The target is Amico_1525, a protein of the UPF0102 family from Aminobacterium. The site spans parts of helices, strands and loops, and mixes charged and hydrophobic side chains.

Target sequence: MDHVALGRWGEETASAFLQKKGWRIIERNVSFPRGELDIVAMDKKELVIVEVRTRSVGRIMPPEESVGPVKIRRLIRTGFLYIDQVQWSGIWRIDLVGITCHNNMSSYTVKHYSDITNGMMLS

The binder is an antibody Fv, numbered sequentially along each chain.

Starting design: VH: QVQLVQSGAEVKKPGSSVKVSCKASGYTDSRKAIHWVRQAPGQGLEWIGWIIPLSGSTEYNEKFKGKATITADESTNTAYMELSSLRSEDTAVYYCAREDDDFALGYWGQGTLVTVSS VL: DIQMTQSPSTLSASVGDRVTITCRSSQSILKIEGKYLLEWYQQKPGKAPKLLIYKASTLQSGVPARFSGSGSGTEFTLTISSLQPDDFATYYCFQDNFVTATFGQGTKVEVK

Folding the sequences together gives this model.
């Protein structure tokens, strides 16, 4: 499976996962000249920008380990651009959803990391 | 196409409670929020709260916290709103409405008149 | 807690008149995909509200072209270009920022 198809499946899977948690999906694949946001959703009163990372099992490091300090800083910058664009004045954060795909998507695992600017920034 | 059918009018005494139902039919989607809206006689529309039937997640207008309880049964495509400790000021028509793909309230129930009198 | 204030509260008009109703919010309206999440609803006595306009300016299917919406930020307008007998009703603006939602107090458009 090519990387584009896996990425699209991963975003659909992440979206469904978040909806099951009671989140409202607001936008997907929001583009800026120097960055993109995968999913924007509401968790109760908080606006959450969700980075989605998808990997096939047995190939490389877990999806969450692919998000380093440089990428987190880019997400924060792009996040501020988005917040200004939509004129959001409330609480917001950045989360990570990591998906590990098994057996041609017949099974998969999902790990959700809240507020990655605090916990995952230095990994 | 979605249609919302609400339960019939109710006459209640002060201090009692009432539970209004809102059954969705057609192309239902348990991921879409169901809103409850109040209209007292001669007054405007007031938003009460919403529920997402898939998860049971709710939010309420602060004014109605402790007064209204919104629930849903996904298996029957039915949302409910219970009003407790009824007072004469709770006399109103209560509407349910369902979000469309643009987050607008595109589908409305016919309304349920709740009358609170002795 | 966003407050929505409509003006005027009551408007007397004749068939053929241009009618303008203003809605002002206490905070900027949420903007999704470049569009303000602001709606206009029409309600006639004894009937449920009916969606007229969503995303501030997009006409709902089946709504006559004489209705239009405009505005940005905190101020929005519903316009009826040439009032028809069917348009005598009460109009409400509405916002939903996914936390709370608010109706304006309504504008009754009645026969002059």
């Amino acid at each position: 499976m090519d990387h584009v198809a896996l990425g699209r499946w991963g975003e659909e899977t992440a979206s469904a996962f978040l909806q099951k948690k009671g989140w409202r999906i607001i936008e997907r694949n929001v583009s800026f000249p120097r960055g993109e946001l995968d999913i924007v959703a509401m968790d109760k009163k908080e606006l959450v920008i969700v980075e989605v990372r998808t990997r096939s099992v047995g190939r490389i490091m877990p999806p969450e380990e692919s998000v380093g300090p440089v990428k987190i800083r880019r997400l924060i910058r792009t996040g501020f651009l988005y917040i200004d664009q939509v004129q959001w004045s409330g609480i917001w954060r950045i989360d990570l959803v990591g998906i590990t795909c098994h057996n041609n998507m017949s099974s998969y695992t999902v790990k959700h990391y809240s507020d990655i600017t605090n916990g995952m920034m230095l990994s | 196409q979605v249609q919302l059918v609400q339960s019939g009018a109710e006459v209640k005494k002060p201090g009692s409670s009432v539970k209004v139902s809102c059954k969705a039919s057609g192309y239902t989607d348990s991921r879409k929020a169901i809103h409850w809206v109040r209209q007292a006689p001669g007054q405007g529309l007031e938003w009460i709260g919403w529920i997402i039937p898939l998860s049971g997640s709710t939010e309420y207008n602060e004014k109605f916290k402790g007064k209204a309880t919104i629930t849903a049964d996904e298996s029957t495509n039915t949302a409910y709103m219970e009003l407790s400790s009824l007072r004469s000021e709770d006399t109103a028509v209560y509407y349910c409405a369902r979000e469309d793909d643009d987050f607008a309230l595109g589908y409305w129930g016919q309304g349920t008149l709740v009358t609170v009198s002795s | 807690d966003i407050q929505m204030t409509q003006s005027p509260s009551t408007l007397s008009a004749s068939v053929g008149d241009r009618v303008t109703i203003t809605c002002r919010s206490s905070q900027s309206i949420l903007k999704i995909e470049g569009k303000y999440l602001l709606e206009w609803y029409q309600q006639k006595p004894g009937k449920a509200p009916k969606l007229l306009i969503y995303k501030a300016s997009t006409l709902q299917s089946g709504v006559p072209a004489r209705f239009s919406g405009s505005g940005s930020g905190t101020e929005f307008t519903l316009t009826i270009s040439s009032l028809q007998p069917d348009d005598f009703a009460t109009y409400y603006c509405f916002q939903d920022n996914f936390v709370t939602a608010t109706f304006g107090q309504g504008t009754k458009v009645e026969v002059k």

Every structure and outcome here is a computed prediction, untested by experiment. Each mutant is compared with the template, the best design so far.

## Mutant 1: heavy-chain 55

Asparagine goes in place of heavy-chain Ser55, which in CDR-H2 grazes target residues Gln19 to Gly22. Predicted affinity decreases sharply, and the antibody cannot be placed with confidence. This turn may have little room for a larger side chain.

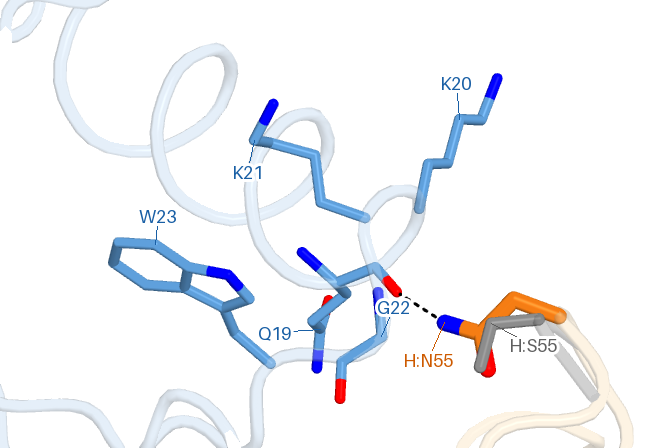
Asparagine in place of heavy-chain Ser55 near target Gln19 to Trp23, with the old side chain gray, the new one orange and the target blue. Throughout, dashed lines are the polar contacts of just the one model drawn; the description keeps to bonds found in a majority of the models.

## Mutant 2: light-chain 99

Light-chain Val99, in CDR-L3, rests against target Lys45. With tyrosine in its place, computed binding goes up, and this becomes the template. The ring reaches both Lys44 and Lys45, probably offering their long side chains a broader surface. Light-chain Tyr36 also gains a hydrogen bond to target Gln87, and heavy-chain Lys65 no longer sits near the like charge of target Lys45.

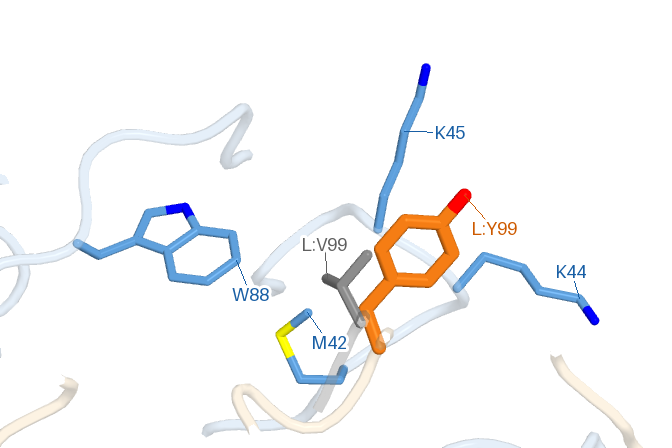
Tyrosine in place of light-chain Val99, with target Met42, Lys44, Lys45 and Trp88.

## Mutant 3: light-chain 30 and 96

This mutant has tyrosine in place of light-chain Leu30, which contacts target Val86 and Trp88, and lysine in place of light-chain Asp96, which forms a salt bridge with target Arg24. The pair is predicted to be harmless but no improvement, so the template stays.

Tyr30 keeps only Trp88, the salt bridge disappears, and light-chain Lys31 and Ile32 leave target Val86. New packing may compensate: heavy-chain Phe103 meets target Arg24, and light-chain Phe98 reaches target Leu47 and Trp88.

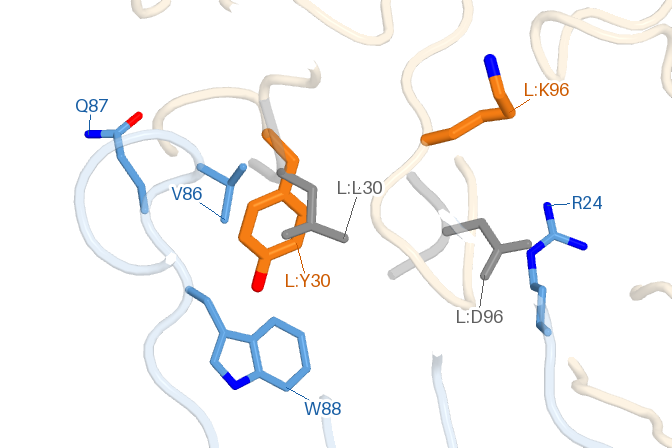
Tyrosine and lysine in place of light-chain Leu30 and Asp96, with target Arg24, Val86 and Trp88.

## Mutant 4: heavy-chain 32

Tyrosine goes in place of heavy-chain Lys32, a CDR-H1 residue without steady target contact. The change is predicted to be very harmful, leaving no reliable pose. The contacts offer no explanation, though the loop's shape may be disturbed.

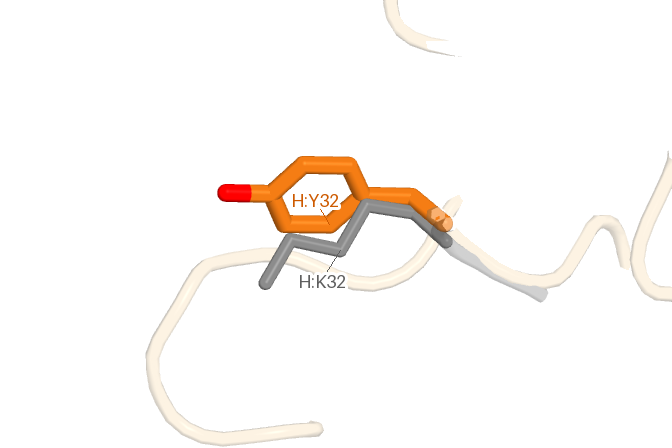
Tyrosine in place of heavy-chain Lys32, overlaid on the template's pose, with no target residue near enough to draw.

## Mutant 5: light-chain 30

Here alanine is in place of light-chain Leu30, the CDR-L1 neighbor of target Val86 and Trp88. Computed binding goes down. Alanine only brushes Val86, and despite new contacts elsewhere, light-chain Ile32 loses target Val86 and light-chain Tyr36 its bond to target Gln87. Since leucine and tyrosine both reach Trp88, this position probably needs bulk.

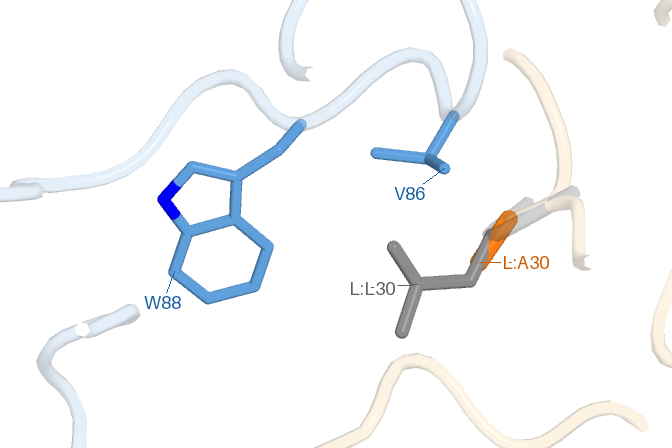
Alanine in place of light-chain Leu30, with target Val86 and Trp88.

## Mutant 6: heavy-chain 34 and light-chain 31

Phenylalanine goes in place of both heavy-chain Ile34, which has no lasting target contact, and light-chain Lys31, which packs against target Val86 and shares a backbone hydrogen bond with it. Predicted affinity increases, and both changes enter the template.

Phe34 stays off the target, while Phe31 keeps both interactions. Light-chain Ser28 gains a hydrogen bond to target Gln87, though light-chain Leu30 loses target Val86. A hydrophobic ring may suit valine better than lysine does, but neither change can be credited alone.

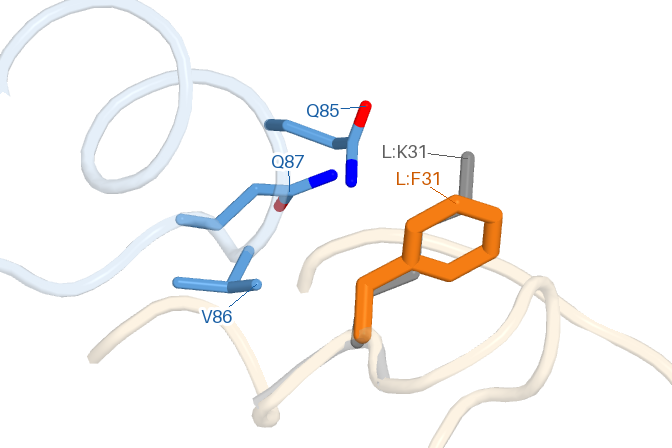
Phenylalanine in place of light-chain Lys31, with target Gln85, Val86 and Gln87.

## Mutant 7: light-chain 33

Light-chain Glu33, in CDR-L1, lies near another negative charge, target Glu27. Lysine in its place is predicted to be helpful and is carried forward. Lys33 rests against Glu27 without a clear salt bridge, so relief of repulsion is the likely reason.

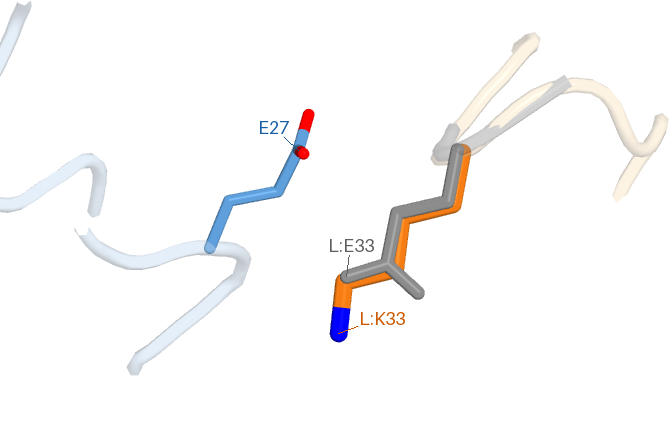
Lysine in place of light-chain Glu33, with target Glu27.

## Mutant 8: light-chain 36

Valine goes in place of light-chain Tyr36, which hydrogen-bonds to target Gln87. Predicted affinity decreases. Valine makes no steady contact, and light-chain Ser28 and Ile32 lose their holds on target Gln87 and Val86, respectively. The ring may therefore help support CDR-L1 against the target.

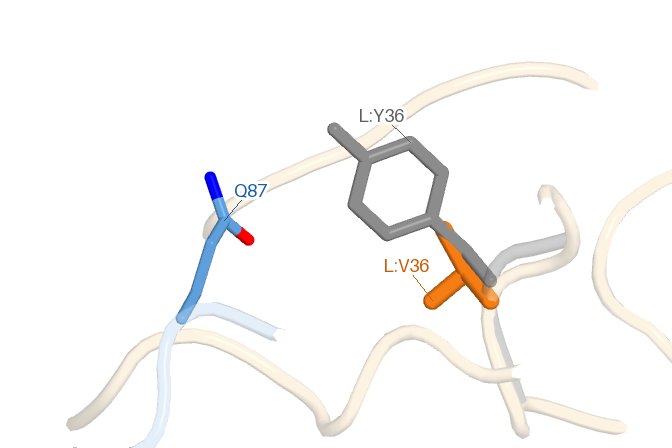
Valine in place of light-chain Tyr36, with target Gln87.

## Mutant 9: heavy-chain 54 and light-chain 98

Valine is in place of heavy-chain Leu54, which leans on target Gln19 and Lys20, and tyrosine in place of light-chain Phe98, which covers target Arg24, Ile26 and Met42. Together they are predicted to be harmful. Val54 scarcely reaches its partners, while Tyr98 retains all of its own. The shorter side chain, a hydroxyl in a greasy patch, or both could be responsible.

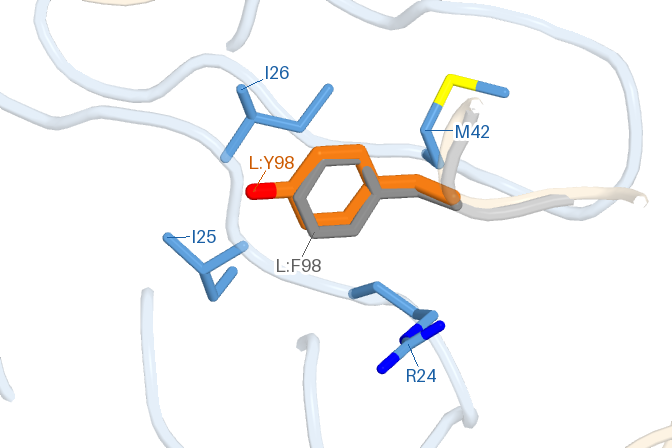
Tyrosine in place of light-chain Phe98, with target Arg24, Ile26 and Met42.

## Mutant 10: heavy-chain 33

Heavy-chain Ala33, in CDR-H1, just touches target Arg24. With phenylalanine in its place, computed binding goes down steeply. The ring packs against Arg24, but heavy-chain Trp50 and Ile52 lose that residue, with Ile52 now meeting target Gly22. The added bulk seems to displace better contacts.

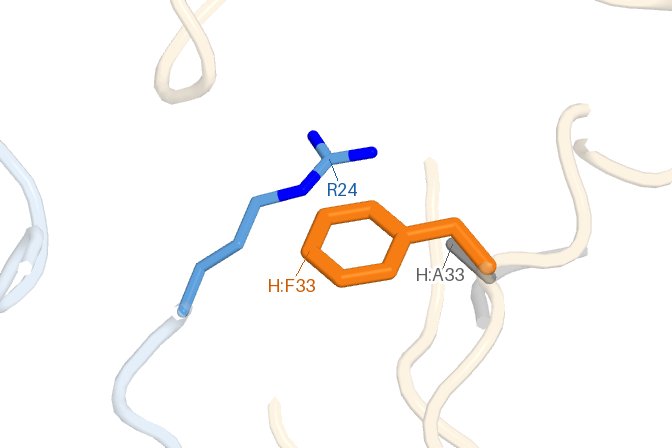
Phenylalanine in place of heavy-chain Ala33, with target Arg24.

## Mutant 11: heavy-chain 57

Proline goes in place of heavy-chain Ser57, which lies against target Gly22. Predicted affinity decreases greatly. The packing persists, so it does not explain the loss. Proline, being rigid and unable to donate a hydrogen bond, may fit CDR-H2 poorly.

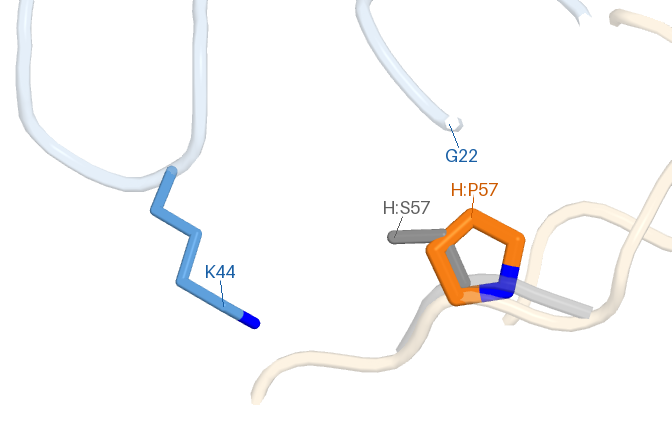
Proline in place of heavy-chain Ser57, with target Gly22 and Lys44.

## Mutant 12: heavy-chain 31

Lysine goes in place of heavy-chain Arg31, which contacts target Gln19. Computed binding is essentially unchanged, and the template keeps arginine. Lysine makes the same contact, suggesting that either long, positive side chain serves.

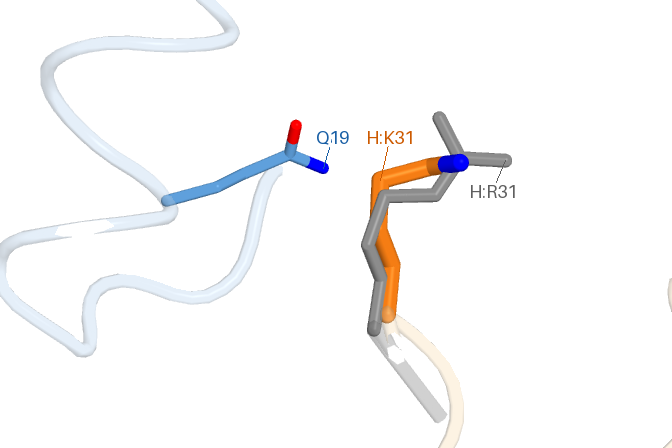
Lysine in place of heavy-chain Arg31, with target Gln19.

## Mutant 13: heavy-chain 103

Heavy-chain Phe103, in CDR-H3, skims target Arg24 and Ile25. Valine in its place is predicted to be helpful, giving a new template. Valine has no steady target contact, and light-chain Ile32 loses target Glu27. The contacts do not account for the gain, though a smaller residue may ease crowding.

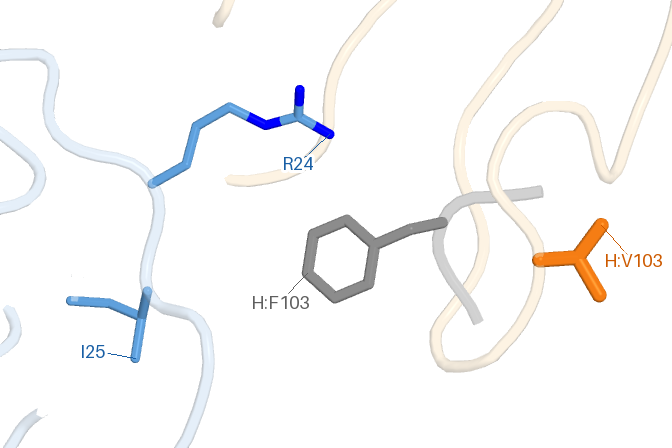
Valine in place of heavy-chain Phe103, with target Arg24 and Ile25.

## Mutant 14: light-chain 98

Aspartate goes in place of light-chain Phe98, the CDR-L3 ring on target Arg24, Ile26 and Met42. Computed binding goes down drastically, and no dependable pose emerges. Although aspartate could pair with arginine, it probably leaves the hydrophobic patch uncovered and puts a charge beside it.

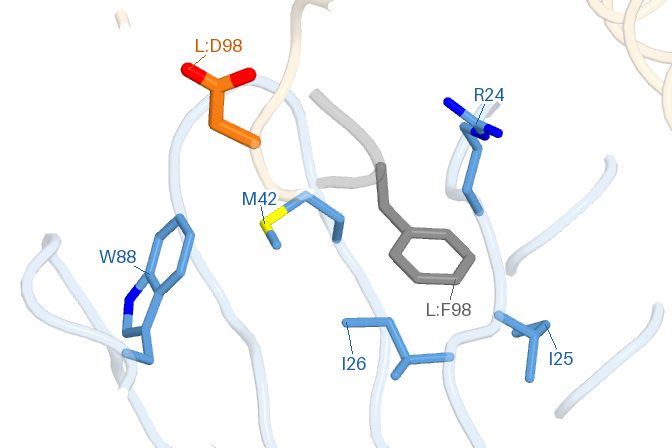
Aspartate in place of light-chain Phe98, overlaid on the template's pose, with target Arg24, Ile26, Met42 and Trp88.

## Mutant 15: light-chain 28 and 36

Aspartate is in place of light-chain Ser28 and histidine in place of light-chain Tyr36, both of which hydrogen-bond to target Gln87. Predicted affinity holds about level, and the template stays.

Both bonds vanish, but Asp28 still packs against Gln87, His36 grazes it, and light-chain Phe31 now reaches it. Light-chain Lys33 loses target Glu27. The bonds appear dispensable, and histidine's ring may give support that valine cannot.

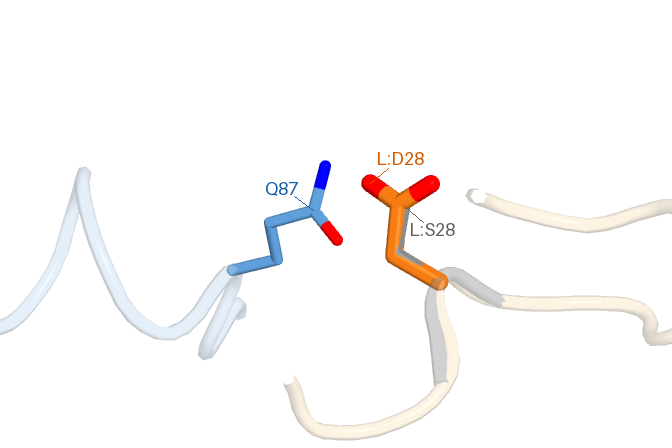
Aspartate in place of light-chain Ser28, with target Gln87.

## What the target wants

The best design is mutant 13, with heavy-chain Phe34 and Val103 and light-chain Phe31, Lys33 and Tyr99. Its modelled interface is confident, and its predicted affinity is far above that of the start.

Final design: VH: QVQLVQSGAEVKKPGSSVKVSCKASGYTDSRKAFHWVRQAPGQGLEWIGWIIPLSGSTEYNEKFKGKATITADESTNTAYMELSSLRSEDTAVYYCAREDDDVALGYWGQGTLVTVSS VL: DIQMTQSPSTLSASVGDRVTITCRSSQSILFIKGKYLLEWYQQKPGKAPKLLIYKASTLQSGVPARFSGSGSGTEFTLTISSLQPDDFATYYCFQDNFYTATFGQGTKVEVK

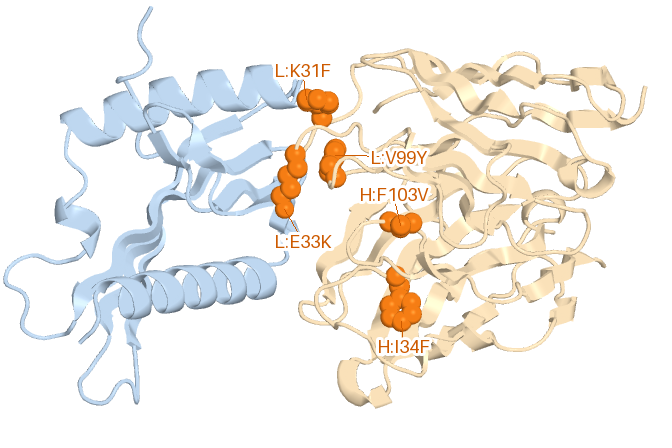
The final complex, with the target pale blue, the binder pale orange and the changed side chains as orange spheres.

The predictions favor a hydrophobic ring at light-chain 98, covering target Arg24, Ile26 and Met42. Heavy-chain Trp50 and Ile52 also pack against Arg24, while heavy-chain Glu99 and light-chain Asp96 form salt bridges with it, though Asp96 can be lost in one combination.

Elsewhere on the light chain, the predictions favor tyrosine at 99 against target Lys44 and Lys45, bulk at 30 against target Trp88, lysine at 33 beside target Glu27, and a ring at 36 near target Gln87. Light-chain Phe31 and heavy-chain Phe34 are supported only as a pair.

On the heavy chain, they favor small residues at 33, 55 and 57, valine at 103, and either arginine or lysine at 31. They argue against tyrosine at heavy-chain 32, proline at heavy-chain 57, and negative charge at light-chain 33 or 98.